Binder design against a PepSY-like domain protein

The target was the beta-lactamase-inhibitor-like PepSY-like domain-containing protein from Cytophagales.

Target sequence: MSSVRILFFASLCCYMLQACQTRTTTDATAVDSTRIGSTDAPPTAVQLTDRLTNLGLTTDSDWRGISLGDAFSTVKGKEKGEPFESDAEHAGYTVEFSNLESADVLYYQTNQNVSAIDADLYLNTKQSAEAHQTDLRAYFTSRYGMPKPANGGLSWSASGKTVTLRDVSKGKDYGLKISIVGGEFRGR

Starting binder: DYYYYYRYNRRKYQLIRRFKRLYRRRFRGYRDYHYYHHEFDYYYDRLEEMAYYSPFEELEEYMEEILQ

This is the structural model for those sequences.
Amino acid sequence: MSSVRILFFASLCCYMLQACQTRTTTDATAVDSTRIGSTDAPPTAVQLTDRLTNLGLTTDSDWRGISLGDAFSTVKGKEKGEPFESDAEHAGYTVEFSNLESADVLYYQTNQNVSAIDADLYLNTKQSAEAHQTDLRAYFTSRYGMPKPANGGLSWSASGKTVTLRDVSKGKDYGLKISIVGGEFRGR
Amino acid sequence: DYYYYYRYNRRKYQLIRRFKRLYRRRFRGYRDYHYYHHEFDYYYDRLEEMAYYSPFEELEEYMEEILQ
């Protein structure tokens, strides 16, 4: 009974995540829109799938409407609810999704400006982790160019920032870690 | 049928997903997950089992004990 329960749950999650089939259209259009400098909208220039839109990602911010260099005081207006931790140098917010997945997002400040963003995705299945990783890889590549291998993941260096993406899944703990760091943020 | 069952027990599975988040926060700064992964899998299996047949309050109480 327990093993059948686990198999069906995993299958259902995999099936629901296959809804990203619309990505095929996004792939073809994203190459054209970004390179030709569309002025009306970047609808597909940046590979922004429904899955990533549900995370709150946009085509024109570093993470969830917030960019490095923004005034740190604006984080509170962009994230909803109370932070789960907060001190003079950072604030952390939990984002919960309707499918029981969630994220913790930490915003760091240097001289009152956002200087780093760390995101932890807590995902329900291996299939969800793989789908998010695929979408995020395409998204960051479309924005920042080809990545390099780095410490068990991928790294993009562009526009004075370093973005990393790692799959940290192990056992029943499925997850991804994203880090977005300005050139002067050290040891974080 | 298992998906239907999980829908009726959504509060319990929300709690178990919250456990994953809170437990991983304790090791957020560490990449050495050796001790963490052994204990995490053990407790997660226990919580999934309890979600199947135990009241929500017992599940919540056990989760709080683990996270103290």
């Amino acid at each position: 009974m327990s093993s059948v329960r686990i198999l069906f749950f995993a299958s259902l999650c995999c099936y629901m995540l296959q809804a990203c089939q619309t990505r095929t259209t996004t792939d073809a259009t994203a190459v054209d829109s970004t390179r030709i400098g569309s002025t009306d909208a970047p609808p597909t220039a940046v590979q922004l799938t429904d899955r990533l839109t549900n995370l709150g990602l946009t085509t024109d911010s570093d993470w969830r409407g917030i960019s490095l260099g923004d005034a740190f005081s604006t984080v509170k207006g962009k994230e909803k609810g109370e932070p789960f931790e907060s001190d003079a140098e950072h604030a952390g917010y939990t984002v919960e999704f309707s499918n029981l997945e969630s994220a913790d997002v930490l915003y760091y400040q240097t001289n009152q400006n956002v200087s780093a963003i760390d995101a932890d995705l807590y995902l329900n299945t291996k299939q969800s982790a793989e789908a998010h990783q695929t979408d995020l890889r395409a998204y960051f590549t479309s924005r920042y160019g080809m990545p390099k291998p780095a410490n068990g993941g991928l790294s993009w260096s562009a526009s004075g920032k370093t973005v990393t993406l790692r799959d940290v899944s192990k056992g029943k703990d499925y997850g991804l870690k994203i880090s977005i760091v300005g050139g002067e943020f050290r040891g974080r | 049928d298992y998906y239907y069952y999980y829908r009726y027990n959504r509060r319990k599975y929300q709690l178990i997903r919250r456990f994953k988040r809170l437990y991983r926060r304790r090791f957020r700064g560490y990449r050495d997950y050796h001790y963490y992964h052994h204990e995490f899998d053990y407790y997660y299996d226990r919580l999934e089992e309890m979600a199947y047949y135990s009241p929500f309050e017992e599940l919540e109480e056990y989760m709080e004990e683990i996270l103290q």

All structures and binding effects here, however plausible, were computed rather than measured.

Design 1. Y33S and S54V replaced two loop residues of the starting binder, neither in steady contact with the target. The pair was expected to hurt binding, so the start remained the incumbent. The variant could not be placed reliably on the target, and the original contacts did not explain why.

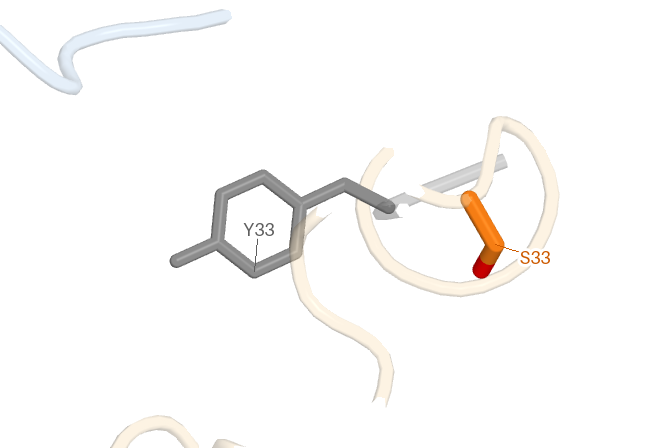
Y33S, with the old side chain gray and the new one orange; target residues, blue in other close-ups, are too distant to appear. Each close-up shows one of several predicted models, with close polar atoms joined by dashes; the discussion ignores those that don't recur across predictions.

Design 2. R10K changed an arginine that hydrogen-bonded to the backbone of target Ser98 and rested on Leu100. Y44R and E48T changed two partners of target Lys172, one packed against it and the other salt-bridged to it. These replacements were expected to hurt severely and were dropped. No dependable binding mode emerged. Removing a negative charge and adding a positive one beside the lysine probably turned attraction into repulsion, although R10K may also have contributed.

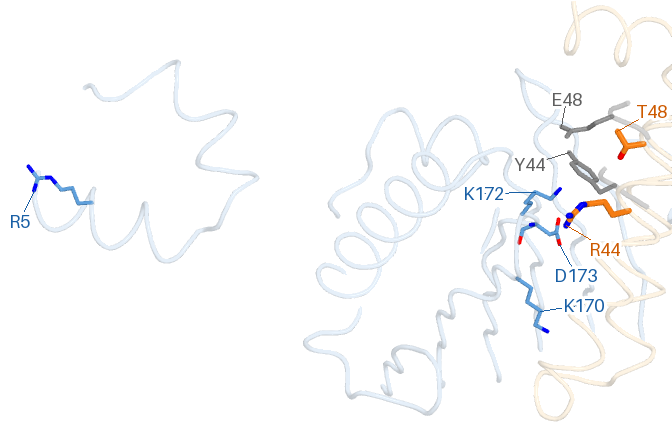
Y44R and E48T with target Arg5, Lys170, Lys172 and Asp173.

Design 3. The replacements were Y2R, R24E and Y36H. Binder Tyr2 had no steady contact, whereas Arg24 hydrogen-bonded to the backbone of target Leu121, lay against Tyr122 and formed a salt bridge with Asp173. Binder Tyr36 hydrogen-bonded to that same aspartate. Expected to hurt greatly, the set was discarded. Its position on the target was uncertain. A likely cause was the charge reversal at 24, since glutamate would repel target Asp173 and could not donate the backbone hydrogen bond.

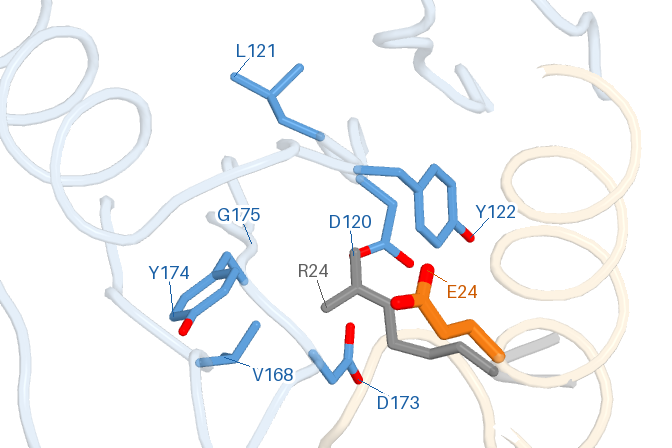
R24E among target residues including Asp120, Leu121, Tyr122 and Asp173.

Design 4. D1E, at a terminus without steady contacts, accompanied R25A and D41G. Binder Arg25 had leaned on target Phe84, hydrogen-bonded to Thr94 and paired with Asp104, while binder Asp41 had hydrogen-bonded to the backbone of target Lys172. The incumbent stayed, as the combination was expected to hurt badly. No credible complex was predicted. Neither alanine nor glycine could supply those side-chain bonds, and glycine may also have loosened the binder's third helix.

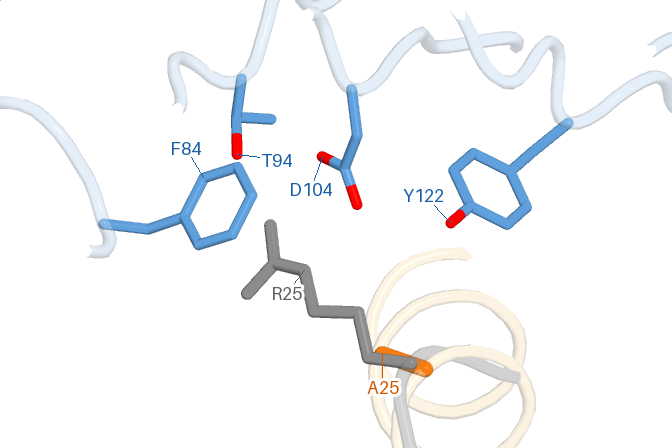
R25A with target Phe84, Thr94, Asp104 and Tyr122.

Design 5. Y13V, Q14N and F40G shortened three side chains. Binder Tyr13 had grazed target Leu100, Gln14 had rested on it, and Phe40 had lain across target Lys172 and Asp173. The design was expected to hurt and was set aside. Its new contacts could not be established. Trading a broad aromatic surface for a flexible glycine within a helix was a plausible cause, though it was not tested alone.

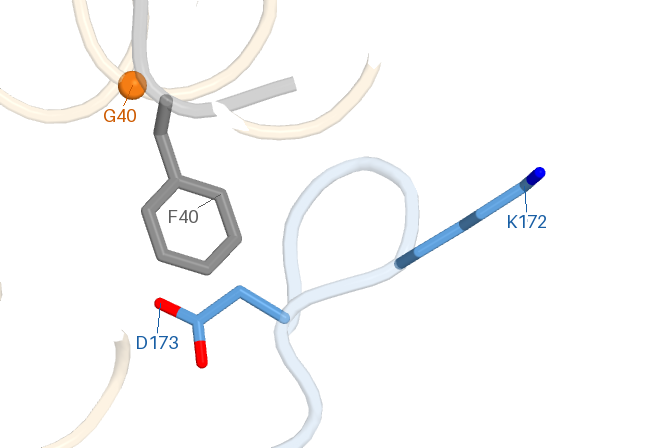
F40G beside target Lys172 and Asp173.

Design 6. Y2W, R25L and E48Y came together. Binder Tyr2 had no regular partner, Arg25 engaged target Phe84, Thr94 and Asp104, and Glu48 paired with target Lys172. The changes were expected to hurt substantially and were not kept. Modelling gave no trustworthy placement. Leucine and tyrosine offered packing surface but no charge, so the loss of the salt bridges probably mattered.

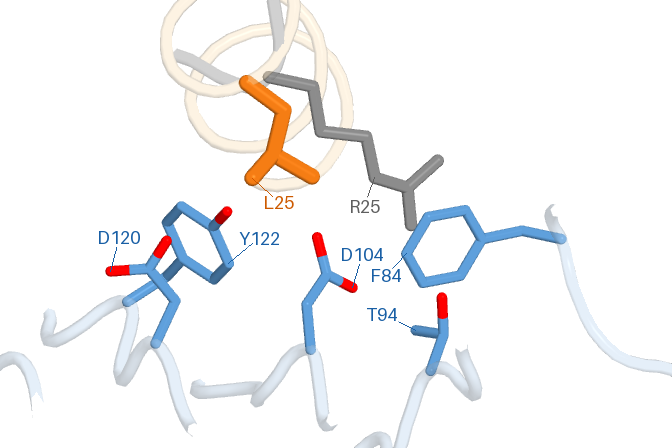
R25L with target Phe84, Thr94, Asp104, Asp120 and Tyr122.

Design 7. R24F replaced the arginine that held target Leu121, Tyr122 and Asp173. R28N replaced a loop arginine that paired with target Glu85 and touched Leu106, and F40M replaced the ring against target Lys172 and Asp173. Together they were expected to hurt heavily, leaving the incumbent in place. The bound arrangement was unresolved. Taking positive charge away from two acidic sites seemed the likeliest explanation.

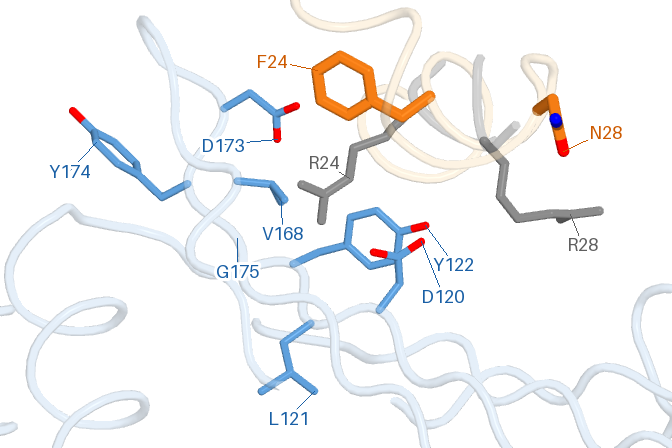
R24F and R28N, with target residues including Asp120, Leu121, Tyr122 and Asp173.

Design 8. This design carried Y6L, R28Y and Y44E. Binder Tyr6 made no lasting contact, Arg28 reached target Glu85 and Leu106, and Tyr44 lay against target Lys172. The trio was expected to hurt sharply and was rejected. No reliable complex showed whether the new glutamate reached the lysine. Losing the salt bridge to target Glu85 may have been costly, as both designs that replaced Arg28 fared poorly, though each carried other changes.

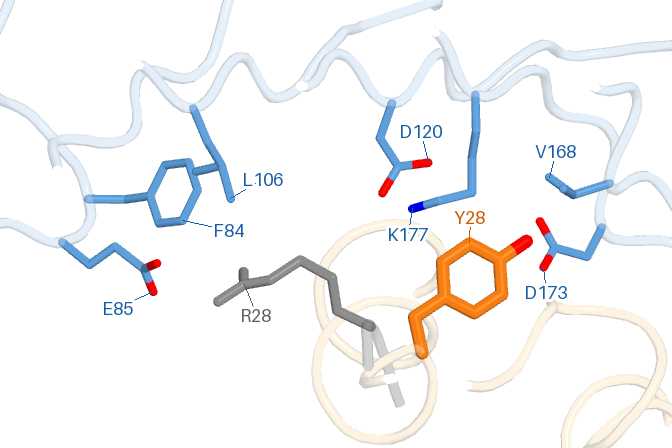
R28Y with target residues including Phe84, Glu85, Leu106 and Lys177.

Design 9. F27Y, R31V and Y33S altered the end of the binder's second helix and the following loop. Phe27 and Tyr33 lacked steady contacts, and Arg31 sat near another positive side chain, target Arg166. The replacements were expected to help greatly, and this design became the incumbent. Val31 packed against target Lys177, and binder Asp32 gained a salt bridge with target Arg166. Tyr27 and Ser33 found no steady partners, and binder Lys20 lost its packing against target Tyr122. Removing the repulsion probably let the neighbouring aspartate engage, although R31V was not isolated. Y33S, also present in design 1, was evidently tolerable in this combination.

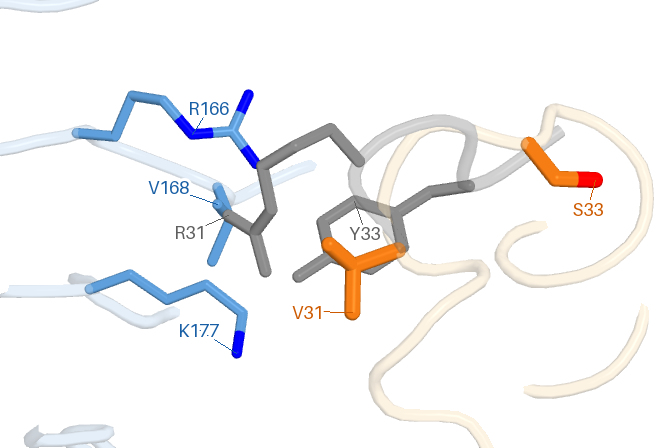
R31V and Y33S with target Arg166, Val168 and Lys177.

Design 10. Y13R, G29D and H34E were made on the new incumbent, where Tyr13 and Gly29 had no persistent contacts and His34 only brushed target Lys170. This set was expected to help, and all three were carried forward. Glu34 formed a salt bridge with that lysine, Arg13 rested on target Leu100, and Asp29 had no steady partner. The added charge pair was the most apparent explanation, with a possible contribution from the new packing.

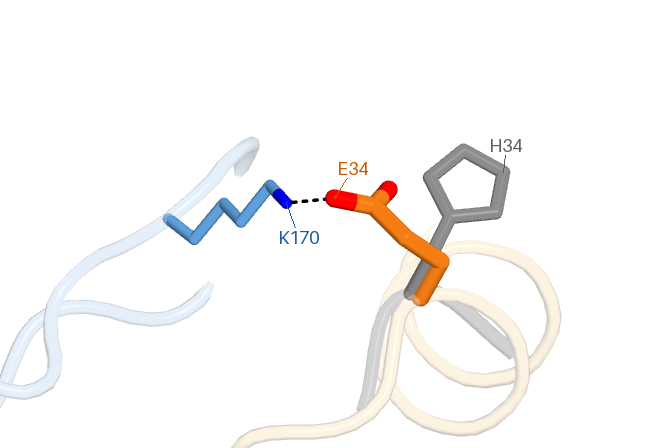
H34E beside target Lys170.

Design 11. R25F and H37F introduced two phenylalanines. Binder Arg25 still contacted target Phe84, Thr94 and Asp104, and His37 lay against target Lys170. The pair was expected to hurt considerably and was abandoned. The variant had no well-defined position on the target. Alanine, leucine and phenylalanine at 25 had now all accompanied large predicted losses, suggesting that nonpolar side chains, small or large, could not stand in for arginine's charge and hydrogen bonding.

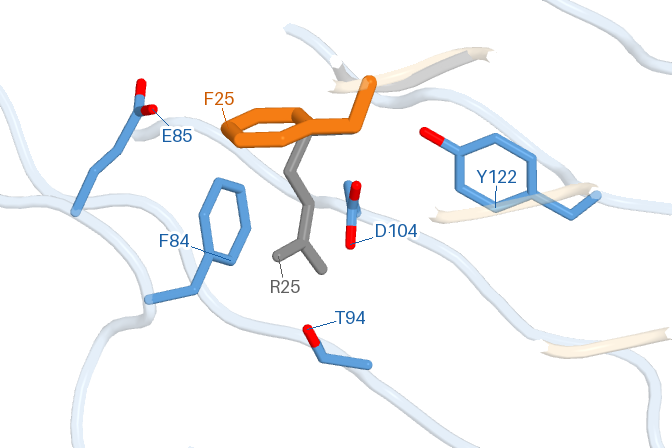
R25F with target Phe84, Glu85, Thr94, Asp104 and Tyr122.

Design 12. Q14A and R17A trimmed two side chains on the binder's second helix. Both had packed against target Leu100, and Arg17 had also touched and hydrogen-bonded to target Asn124. The alanines were expected to help and passed into the incumbent. Each only skimmed Leu100, so the contacts did not account for the gain. Alanine's strong helix preference, or less crowding of positive charge along this helix, may have outweighed the lost interactions.

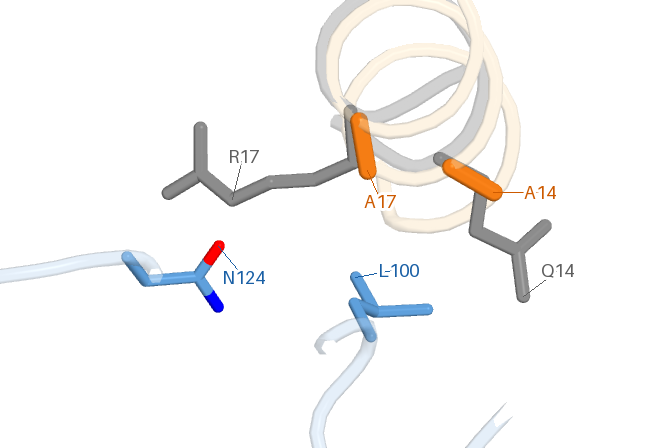
R17A and Q14A with target Leu100 and Asn124.

Design 13. Y5N and E39A changed residues without steady target contacts, while Y44A removed the ring resting on target Lys172. The design was expected to leave binding about the same, and the incumbent was retained. Ala44 made only glancing contact with the lysine. The tyrosine's packing therefore seemed dispensable, unless the other replacements offset its loss.

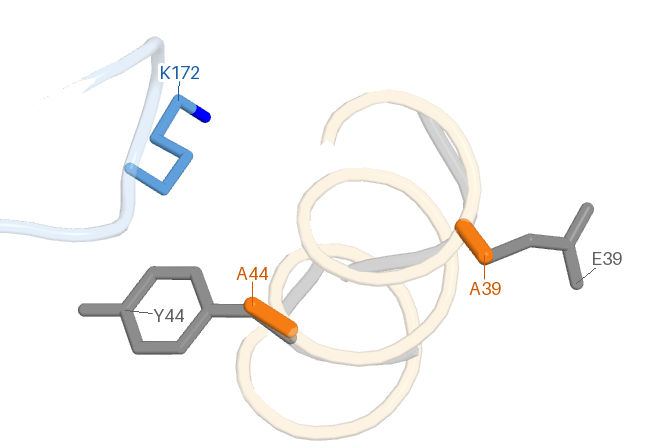
Y44A and E39A with target Lys172.

Design 14. R21V and R24I exchanged two arginines for branched nonpolar residues. Binder Arg21 had packed against target Thr94, Asp104 and Tyr122, paired with Glu96 and hydrogen-bonded to Ser102. Binder Arg24 by now bridged target Asp120 and Asp173, besides contacting Leu121 and Tyr122. The exchange was expected to hurt severely and went no further. No convincing bound structure was obtained. Both new side chains were short, uncharged and less suited to a helix, which probably dismantled this polar network.

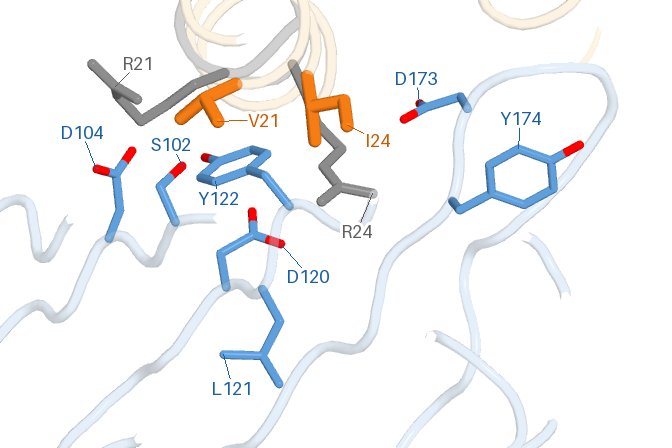
R24I and R21V with target residues including Ser102, Asp104, Asp120, Tyr122 and Asp173.

Design 15. R24Q replaced the arginine that contacted target Asp120, Leu121, Tyr122 and Asp173, and D45A replaced an aspartate packed against and salt-bridged to target Lys172. They were expected to hurt, so the incumbent stood. Gln24 lay against target Tyr122 and Asp173 and hydrogen-bonded to the latter, while Ala45 scarcely reached Lys172. Binder Ala17 gained packing against target Leu100, and binder Arg21 lost its packing against target Asp104. Glutamine's polarity may explain why the loss was milder than in the other designs altering position 24, but it apparently could not make up for the salt bridges removed at the two sites.

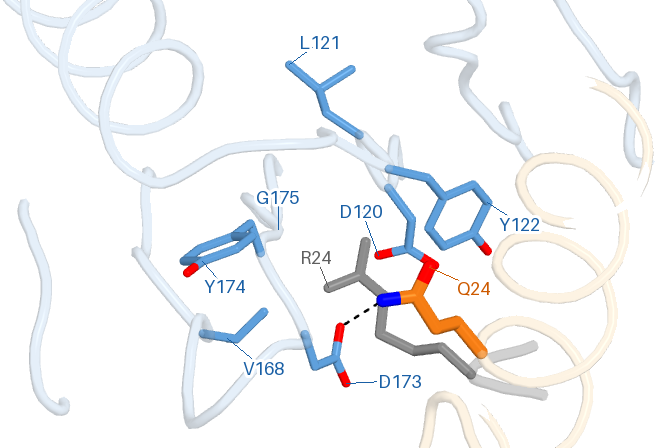
R24Q among target residues including Asp120, Leu121, Tyr122 and Asp173.

The best overall was design 12, which carried Y13R, Q14A, R17A, F27Y, G29D, R31V, Y33S and H34E. Relative to the start, these were together expected to help binding greatly, and the interface was predicted with confidence.

Final binder: DYYYYYRYNRRKRALIARFKRLYRRRYRDYVDSEYYHHEFDYYYDRLEEMAYYSPFEELEEYMEEILQ

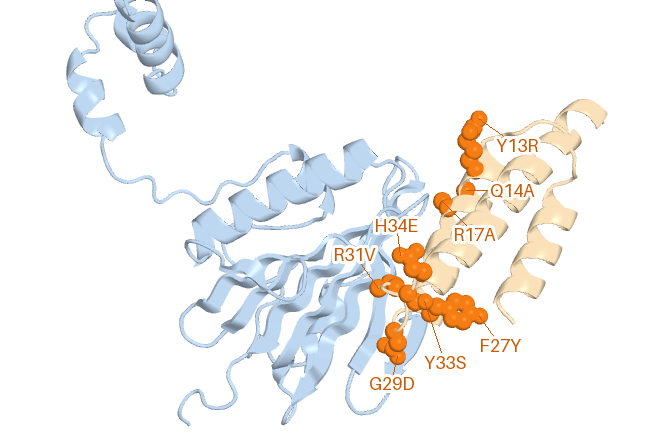
The final complex, with the target pale blue, the binder pale orange and side chains that differ from the start as orange spheres.

The predictions favored a binder that matched two oppositely charged regions of the target. Against the acidic region they favored arginines: Arg21 for target Glu96, Arg24 for Asp120 and Asp173, Arg25 for Asp104, and Arg28 for Glu85. The first three also supplied hydrogen bonds and packed against target Tyr122 or Phe84.

Against the basic region they favored carboxylates: binder Asp32 for target Arg166, Glu34 for Lys170, and Asp45 for Lys172, with Asp41 bonding to that lysine's backbone. Binder Tyr36, His37 and Phe40 added aromatic side chains along the target loop from Lys170 to Asp173. A small nonpolar residue appeared to suit position 31, where valine finally rested on target Val168. Alanine was acceptable at binder positions 14, 17 and apparently 44.

Because the replacements always came in groups, these individual preferences remained inferences. The predictions argued against nonpolar or acidic substitutes for the central arginines, glycine at contact positions in the third helix, and positive charge beside target Arg166 or Lys172.